# Antibody Fv mutations against a methylmalonyl-CoA epimerase

The target, methylmalonyl-CoA epimerase from Gemmatimonadota: MSERTLDHVGIAVPSLDEAIATWAALTEGPAAGRETVLDQGVEVVFVGSGHGRVELLAPTRADSPIARFLDRRGPGLHHLCYRVPDLRSALAAHASAGFELIDLEPRRGTHDHLVAFLHPRTSGGVLVELLEKRDRTVSAI

The starting Fv: VH: QVQLVQSGAEVKKPGASVKVSCKAFGYDFDDYDMHWVRQAPGQGLEWVGWIDLEYDFTRYAQKFQGRVTMTRDTSISTAYMELSRLRSDDTAVYYCARALSKTDPGTIGYWGQGTMVTVSS VL: DIQMTQSPSSVSASVGDRVTIACQASQSSKKELNWYQQRPGKAPQLLIYKVSSLQSGVPSRFSGSGSGTDFTLTINSLQPEDFATYYCQQGDNIPWTFGGGTKLEIK

Computed backbone of the complex, before any changes:
Amino acid sequence: MSERTLDHVGIAVPSLDEAIATWAALTEGPAAGRETVLDQGVEVVFVGSGHGRVELLAPTRADSPIARFLDRRGPGLHHLCYRVPDLRSALAAHASAGFELIDLEPRRGTHDHLVAFLHPRTSGGVLVELLEKRDRTVSAI
Amino acid sequence: QVQLVQSGAEVKKPGASVKVSCKAFGYDFDDYDMHWVRQAPGQGLEWVGWIDLEYDFTRYAQKFQGRVTMTRDTSISTAYMELSRLRSDDTAVYYCARALSKTDPGTIGYWGQGTMVTVSS
Amino acid sequence: DIQMTQSPSSVSASVGDRVTIACQASQSSKKELNWYQQRPGKAPQLLIYKVSSLQSGVPSRFSGSGSGTDFTLTINSLQPEDFATYYCQQGDNIPWTFGGGTKLEIK
């Protein structure tokens, strides 16, 4: 089996508009996929394309997890996200291997992909997201 | 220096709910997990559950699943445990208890004074 | 769930005695085996964590040992203030579980 693909690096910022210019310059790539995630109180945008793109996260309300992150740690690196072919199987394997799960079950993330977070204390202080891309076509074969 | 101060004793009828508070002093509230442990009169210690205050997720012992909710209010450094559909065998002292360290949630380092919850008809 | 079996359930001893309390886990546990003391009418207090590390302020007459599934708490030269109930606890796997307790009575 090949190595896991890095889907994106998440970066917490106070405001998307200011951060887009910075990261467009650093990645030399476009901003795309701006989306509000209402249940998390965040707005997100990807900057760059392909593997290792940046996901900027800004709070839309004061009780957002991102607002809390900014208050405690300031702007900066928030998480790494790796793609997995089967999120439920990956969570079971990682739990068995001693990683601490924040999410016991897959949940819906941006663009309706399935996501789950691993607790940073079993990954050296890094918040890790696992993502299963949803196939919008329920096709046989 | 670490201190956990719990709300006062409660007397409840079967079927009611109770919400116990636990105010934290002397440390960064969000950095450590908060456990809840109960002790029925004359009995041993029973883990009820835990809330991760940094990432705001919970784990409950199976026997309480569906009846217990653990929350927090970070603005006042206070954790809460609510237990619903109370039965007489829920009569116990309920403790909040902070994890010993940030990186290892499995060791309880500091305990509140306890809150007696009595469930009687 | 990891079950914690503690023995004896009670013990009577004299001041100056050496007392040992056993704790057996239903599954191998080495990292997070903890011991607590609870004096009558008081909240529990941590004595020993990670099998053998003494919490700050705990007298050196207390010691913990063990590995795998079998663990012991030892109190050397028992003092009157050691009258209490002692609990082991595993913190390796959710749910965290406690032993049934050992009540230590001073003769």

The site on the target combines a basic helical patch (R68, R72, R73) with loops carrying E100, L101, I102, L104, H119, P120, R121 and L127. Antibody residues are marked VH or VL, and all others belong to the target. Numbering is sequential along each chain.

Every structure and change in binding here is computed, not measured.

## VH K102→Q

VH K102, in CDR-H3, makes a backbone hydrogen bond with R121. Glutamine is predicted to impair binding, so the starting Fv remains the working design. The mutant has no reliable pose, and a backbone contact does not explain why the side chain matters.

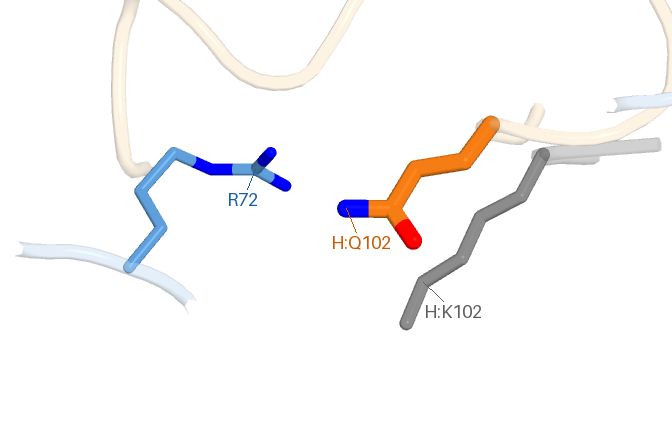
VH K102→Q with target R72, showing the old side chain in gray, the new one in orange and the target in blue. Throughout, dashed lines are the polar contacts of just the one model drawn; the text counts only contacts that most of the models share.

## VH Y55→K

VH Y55, in CDR-H2, lies against I102, H119, P120 and L127. The lysine mutant scores below the working design. Its placement is uncertain, but a flexible, charged chain is probably a poor substitute for a ring on this largely nonpolar patch.

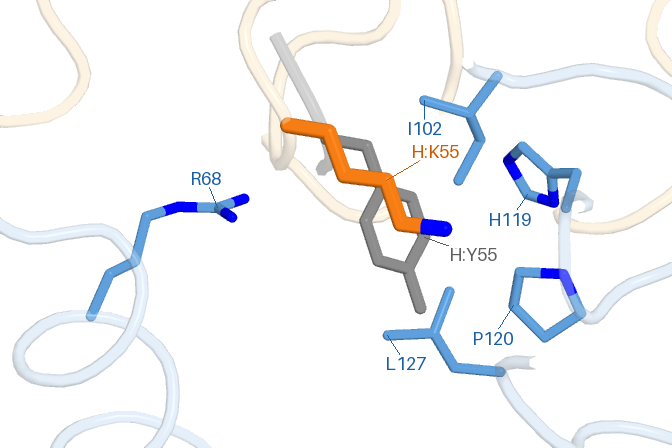
VH Y55→K overlaid on the earlier pose, with target R68, I102, H119, P120 and L127.

## VH F57→L

Nearby, VH F57 rests on I102 and H119. With leucine the modelled interface deteriorates, so phenylalanine stays. No dependable pose emerges, though the smaller side chain may cover these residues less well than a flat ring.

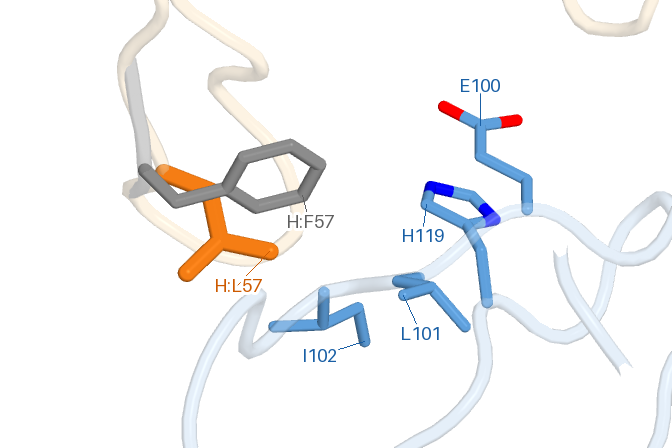
VH F57→L overlaid on the earlier pose, with target E100, L101, I102 and H119.

## VH E54→W

VH E54, in CDR-H2, has a salt bridge to R73 and a backbone hydrogen bond with R68. Tryptophan is predicted to improve binding, and this mutant becomes the working design.

The indole packs against R68, F69, R72 and R73. Arginines offer long stems and flat guanidinium groups to an aromatic ring, which plausibly outweighs the lost salt bridge. Elsewhere, VH D28 gains a salt bridge to R72, and VH D52 no longer sits close to the like-charged E100.

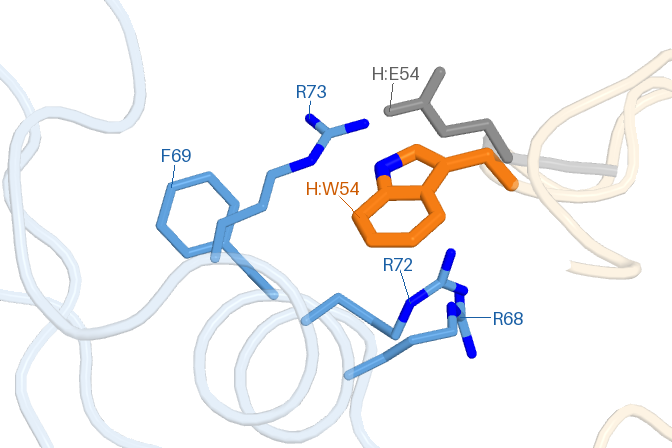
VH E54→W with target R68, F69, R72 and R73.

## VH D31→E

VH D31, in CDR-H1, pairs with R72. The glutamate mutant is superior by the score and is carried forward. It bridges both R72 and R73, probably because the extra methylene extends its reach. The salt bridge from VH D28 to R72 disappears in the process.

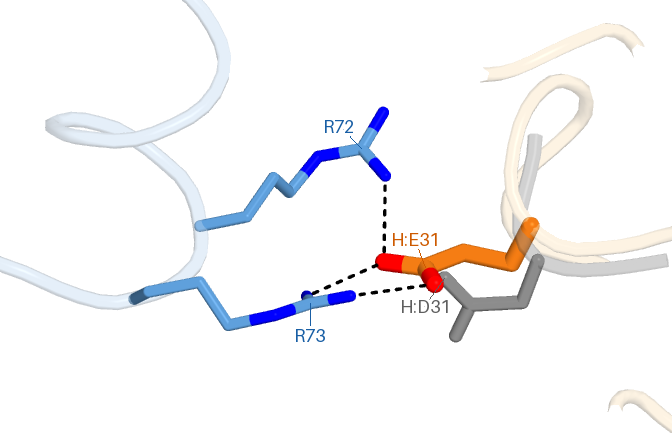
VH D31→E with target R72 and R73.

## VH W50→R

VH W50, in CDR-H2, only grazes E100 and R121. With arginine the modelled interface improves, and the mutation joins the working design.

VH R50 forms a salt bridge with E100, while VH W54 gains a backbone hydrogen bond with R68. The new positive charge also sits near R121, but pairing with E100 apparently more than repays that repulsion.

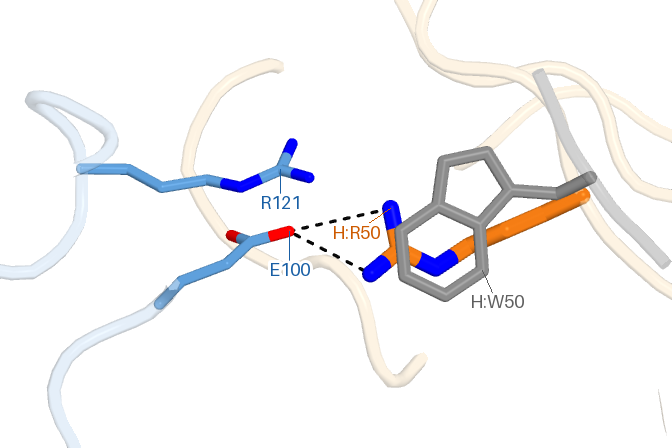
VH W50→R with target E100 and R121.

## VH P105→Q

VH P105, in CDR-H3, leans on R121. The glutamine mutant is inferior by the score and is set aside. It still packs against R121, so the contacts do not explain the decline.

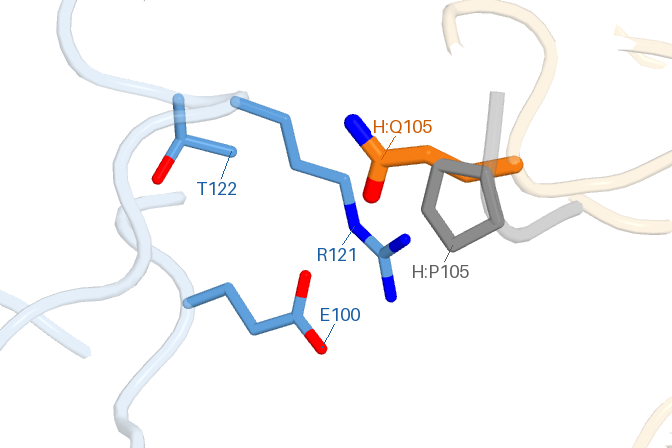
VH P105→Q with target E100, R121 and T122.

## VH F57→I

Isoleucine replaces the VH F57 ring that contacts I102 and H119. This mutant scores far below the working design. It keeps I102 but loses H119, and the backbone hydrogen bond between VH K102 and R121 also goes. Together with the leucine result, this suggests that hydrophobicity alone is insufficient and that the ring's shape helps span both target residues.

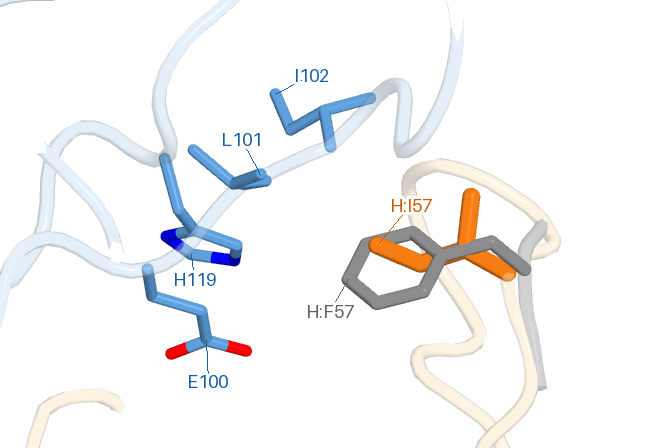
VH F57→I with target E100, L101, I102 and H119.

## VH D30→N

In the working design, VH D30 of CDR-H1 forms salt bridges with R68 and R72. Asparagine is predicted to impair binding severely, so aspartate stays. The mutant cannot be placed with confidence. Since the two side chains are nearly the same size, the missing charge is the likely cause.

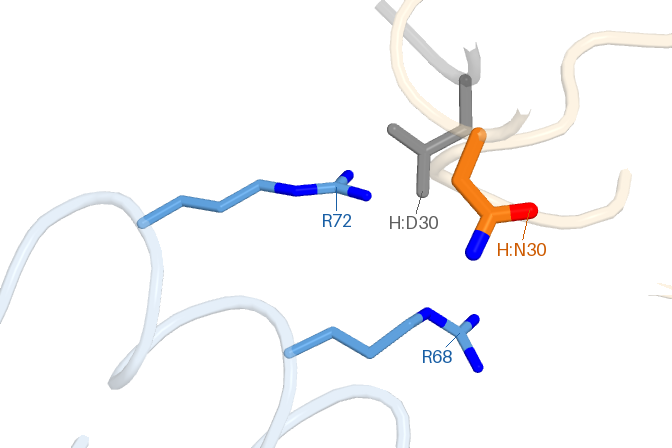
VH D30→N with target R68 and R72.

## VH P105→S

Serine takes the place of the VH P105 ring that sits against R121. The modelled interface scores about the same, and proline is retained. Serine only brushes E100 and R121, so close packing here seems dispensable. A small residue may simply fit more easily than glutamine.

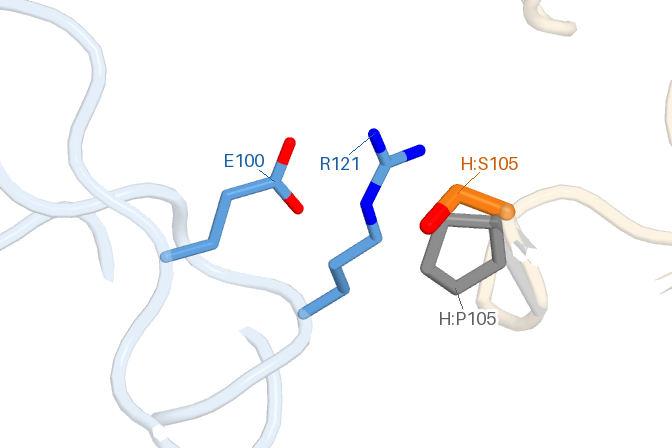
VH P105→S with target E100 and R121.

## VH D52→H

VH D52, in CDR-H2, hydrogen-bonds to H119 and forms a salt bridge with R121. With histidine the modelled interface deteriorates sharply, and the mutation is dropped. There is no trustworthy pose to inspect, but a bulkier, mostly neutral ring is unlikely to do both jobs of the carboxylate.

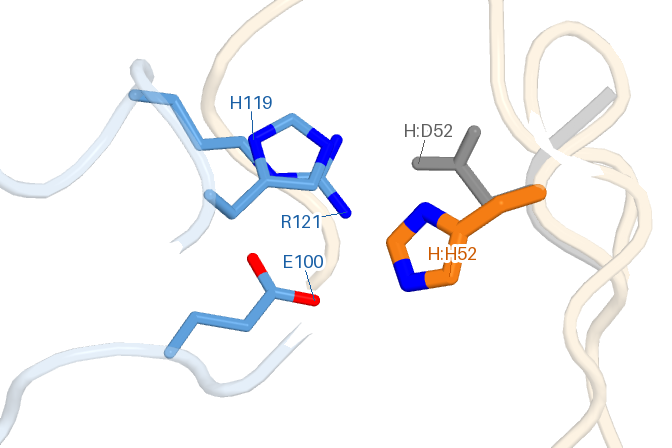
VH D52→H overlaid on the earlier pose, with target E100, H119 and R121.

## VH Y55→F

This mutation removes the hydroxyl from VH Y55, which contacts I102, H119, P120 and L127. The mutant scores roughly level with the working design, which keeps tyrosine. Phenylalanine touches the same residues, suggesting that the ring does the work and the hydroxyl adds little.

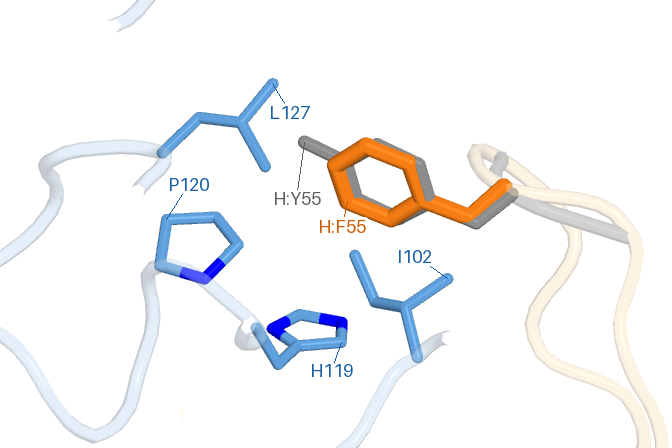
VH Y55→F with target I102, H119, P120 and L127.

## VH D33→S

VH D33, in CDR-H1, forms a salt bridge with R121. The serine mutant is far inferior by the score and is not kept. Its pose is unresolved, but R121 probably needs this acid as well as VH D52, perhaps especially with the positive VH R50 nearby.

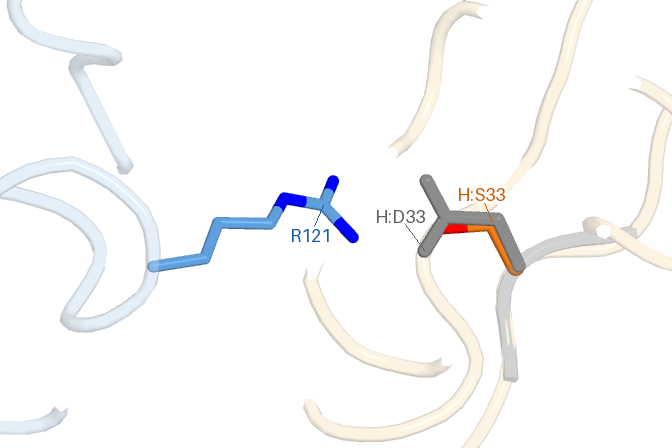
VH D33→S overlaid on the earlier pose, with target R121.

## VH Y55→V

Valine replaces the VH Y55 ring lying across I102, H119, P120 and L127. The mutation is predicted to impair binding greatly, so tyrosine remains. No reliable pose results. Valine is nonpolar but presumably too short to cover the patch, and the lysine and phenylalanine results likewise point to a need for an aromatic ring.

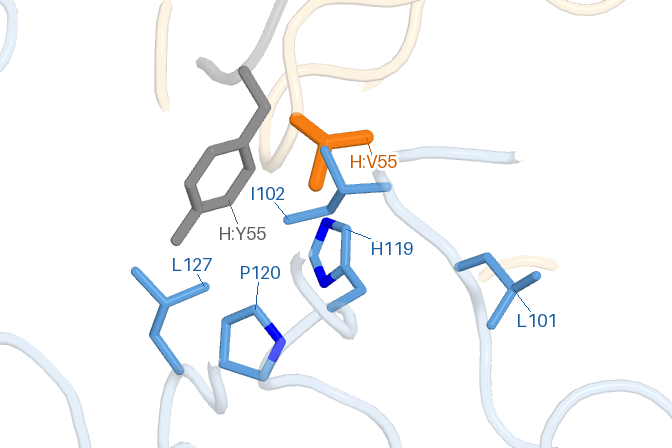
VH Y55→V overlaid on the earlier pose, with target L101, I102, H119, P120 and L127.

## The resulting design and what the target wants

The best design of the series carries VH D31→E, VH W50→R and VH E54→W. It scores far above the start, and its interface is predicted with moderate confidence.

Its sequence: VH: QVQLVQSGAEVKKPGASVKVSCKAFGYDFDEYDMHWVRQAPGQGLEWVGRIDLWYDFTRYAQKFQGRVTMTRDTSISTAYMELSRLRSDDTAVYYCARALSKTDPGTIGYWGQGTMVTVSS VL: DIQMTQSPSSVSASVGDRVTIACQASQSSKKELNWYQQRPGKAPQLLIYKVSSLQSGVPSRFSGSGSGTDFTLTINSLQPEDFATYYCQQGDNIPWTFGGGTKLEIK

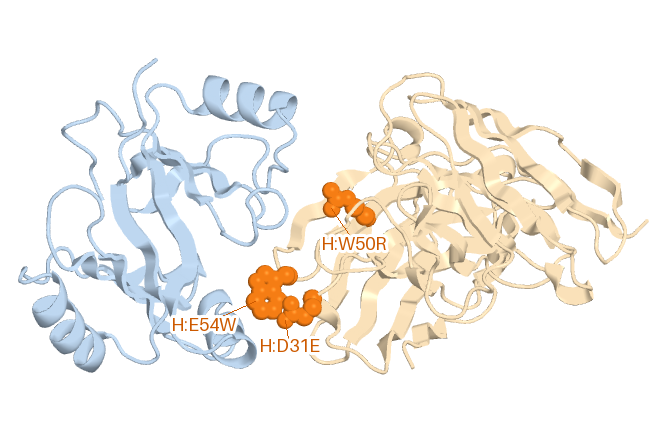
The whole final complex, with the target in pale blue, the Fv in pale orange and the side chains of VH E31, VH R50 and VH W54 as orange spheres.

The predictions favor an interface carried by VH. At the basic helical patch, they favor aspartate at VH 30, the longer glutamate at VH 31 and tryptophan at VH 54 to lie against the arginines. In the target's loops, they favor aspartates at VH 33 and VH 52 around R121, and arginine at VH 50 opposite E100. The surface around I102 and H119 is best served by rings: tyrosine or phenylalanine at VH 55, and phenylalanine at VH 57. VH R59 also contacts the L101 backbone and L104, though no mutant tests it.

In CDR-H3, lysine is preferred at VH 102 and either proline or serine suits VH 105, while glutamine scores lower at both. Above all, the predictions argue against removing the negative charge at VH 30, VH 33 or VH 52, and against trading the rings at VH 55 and VH 57 for nonaromatic side chains.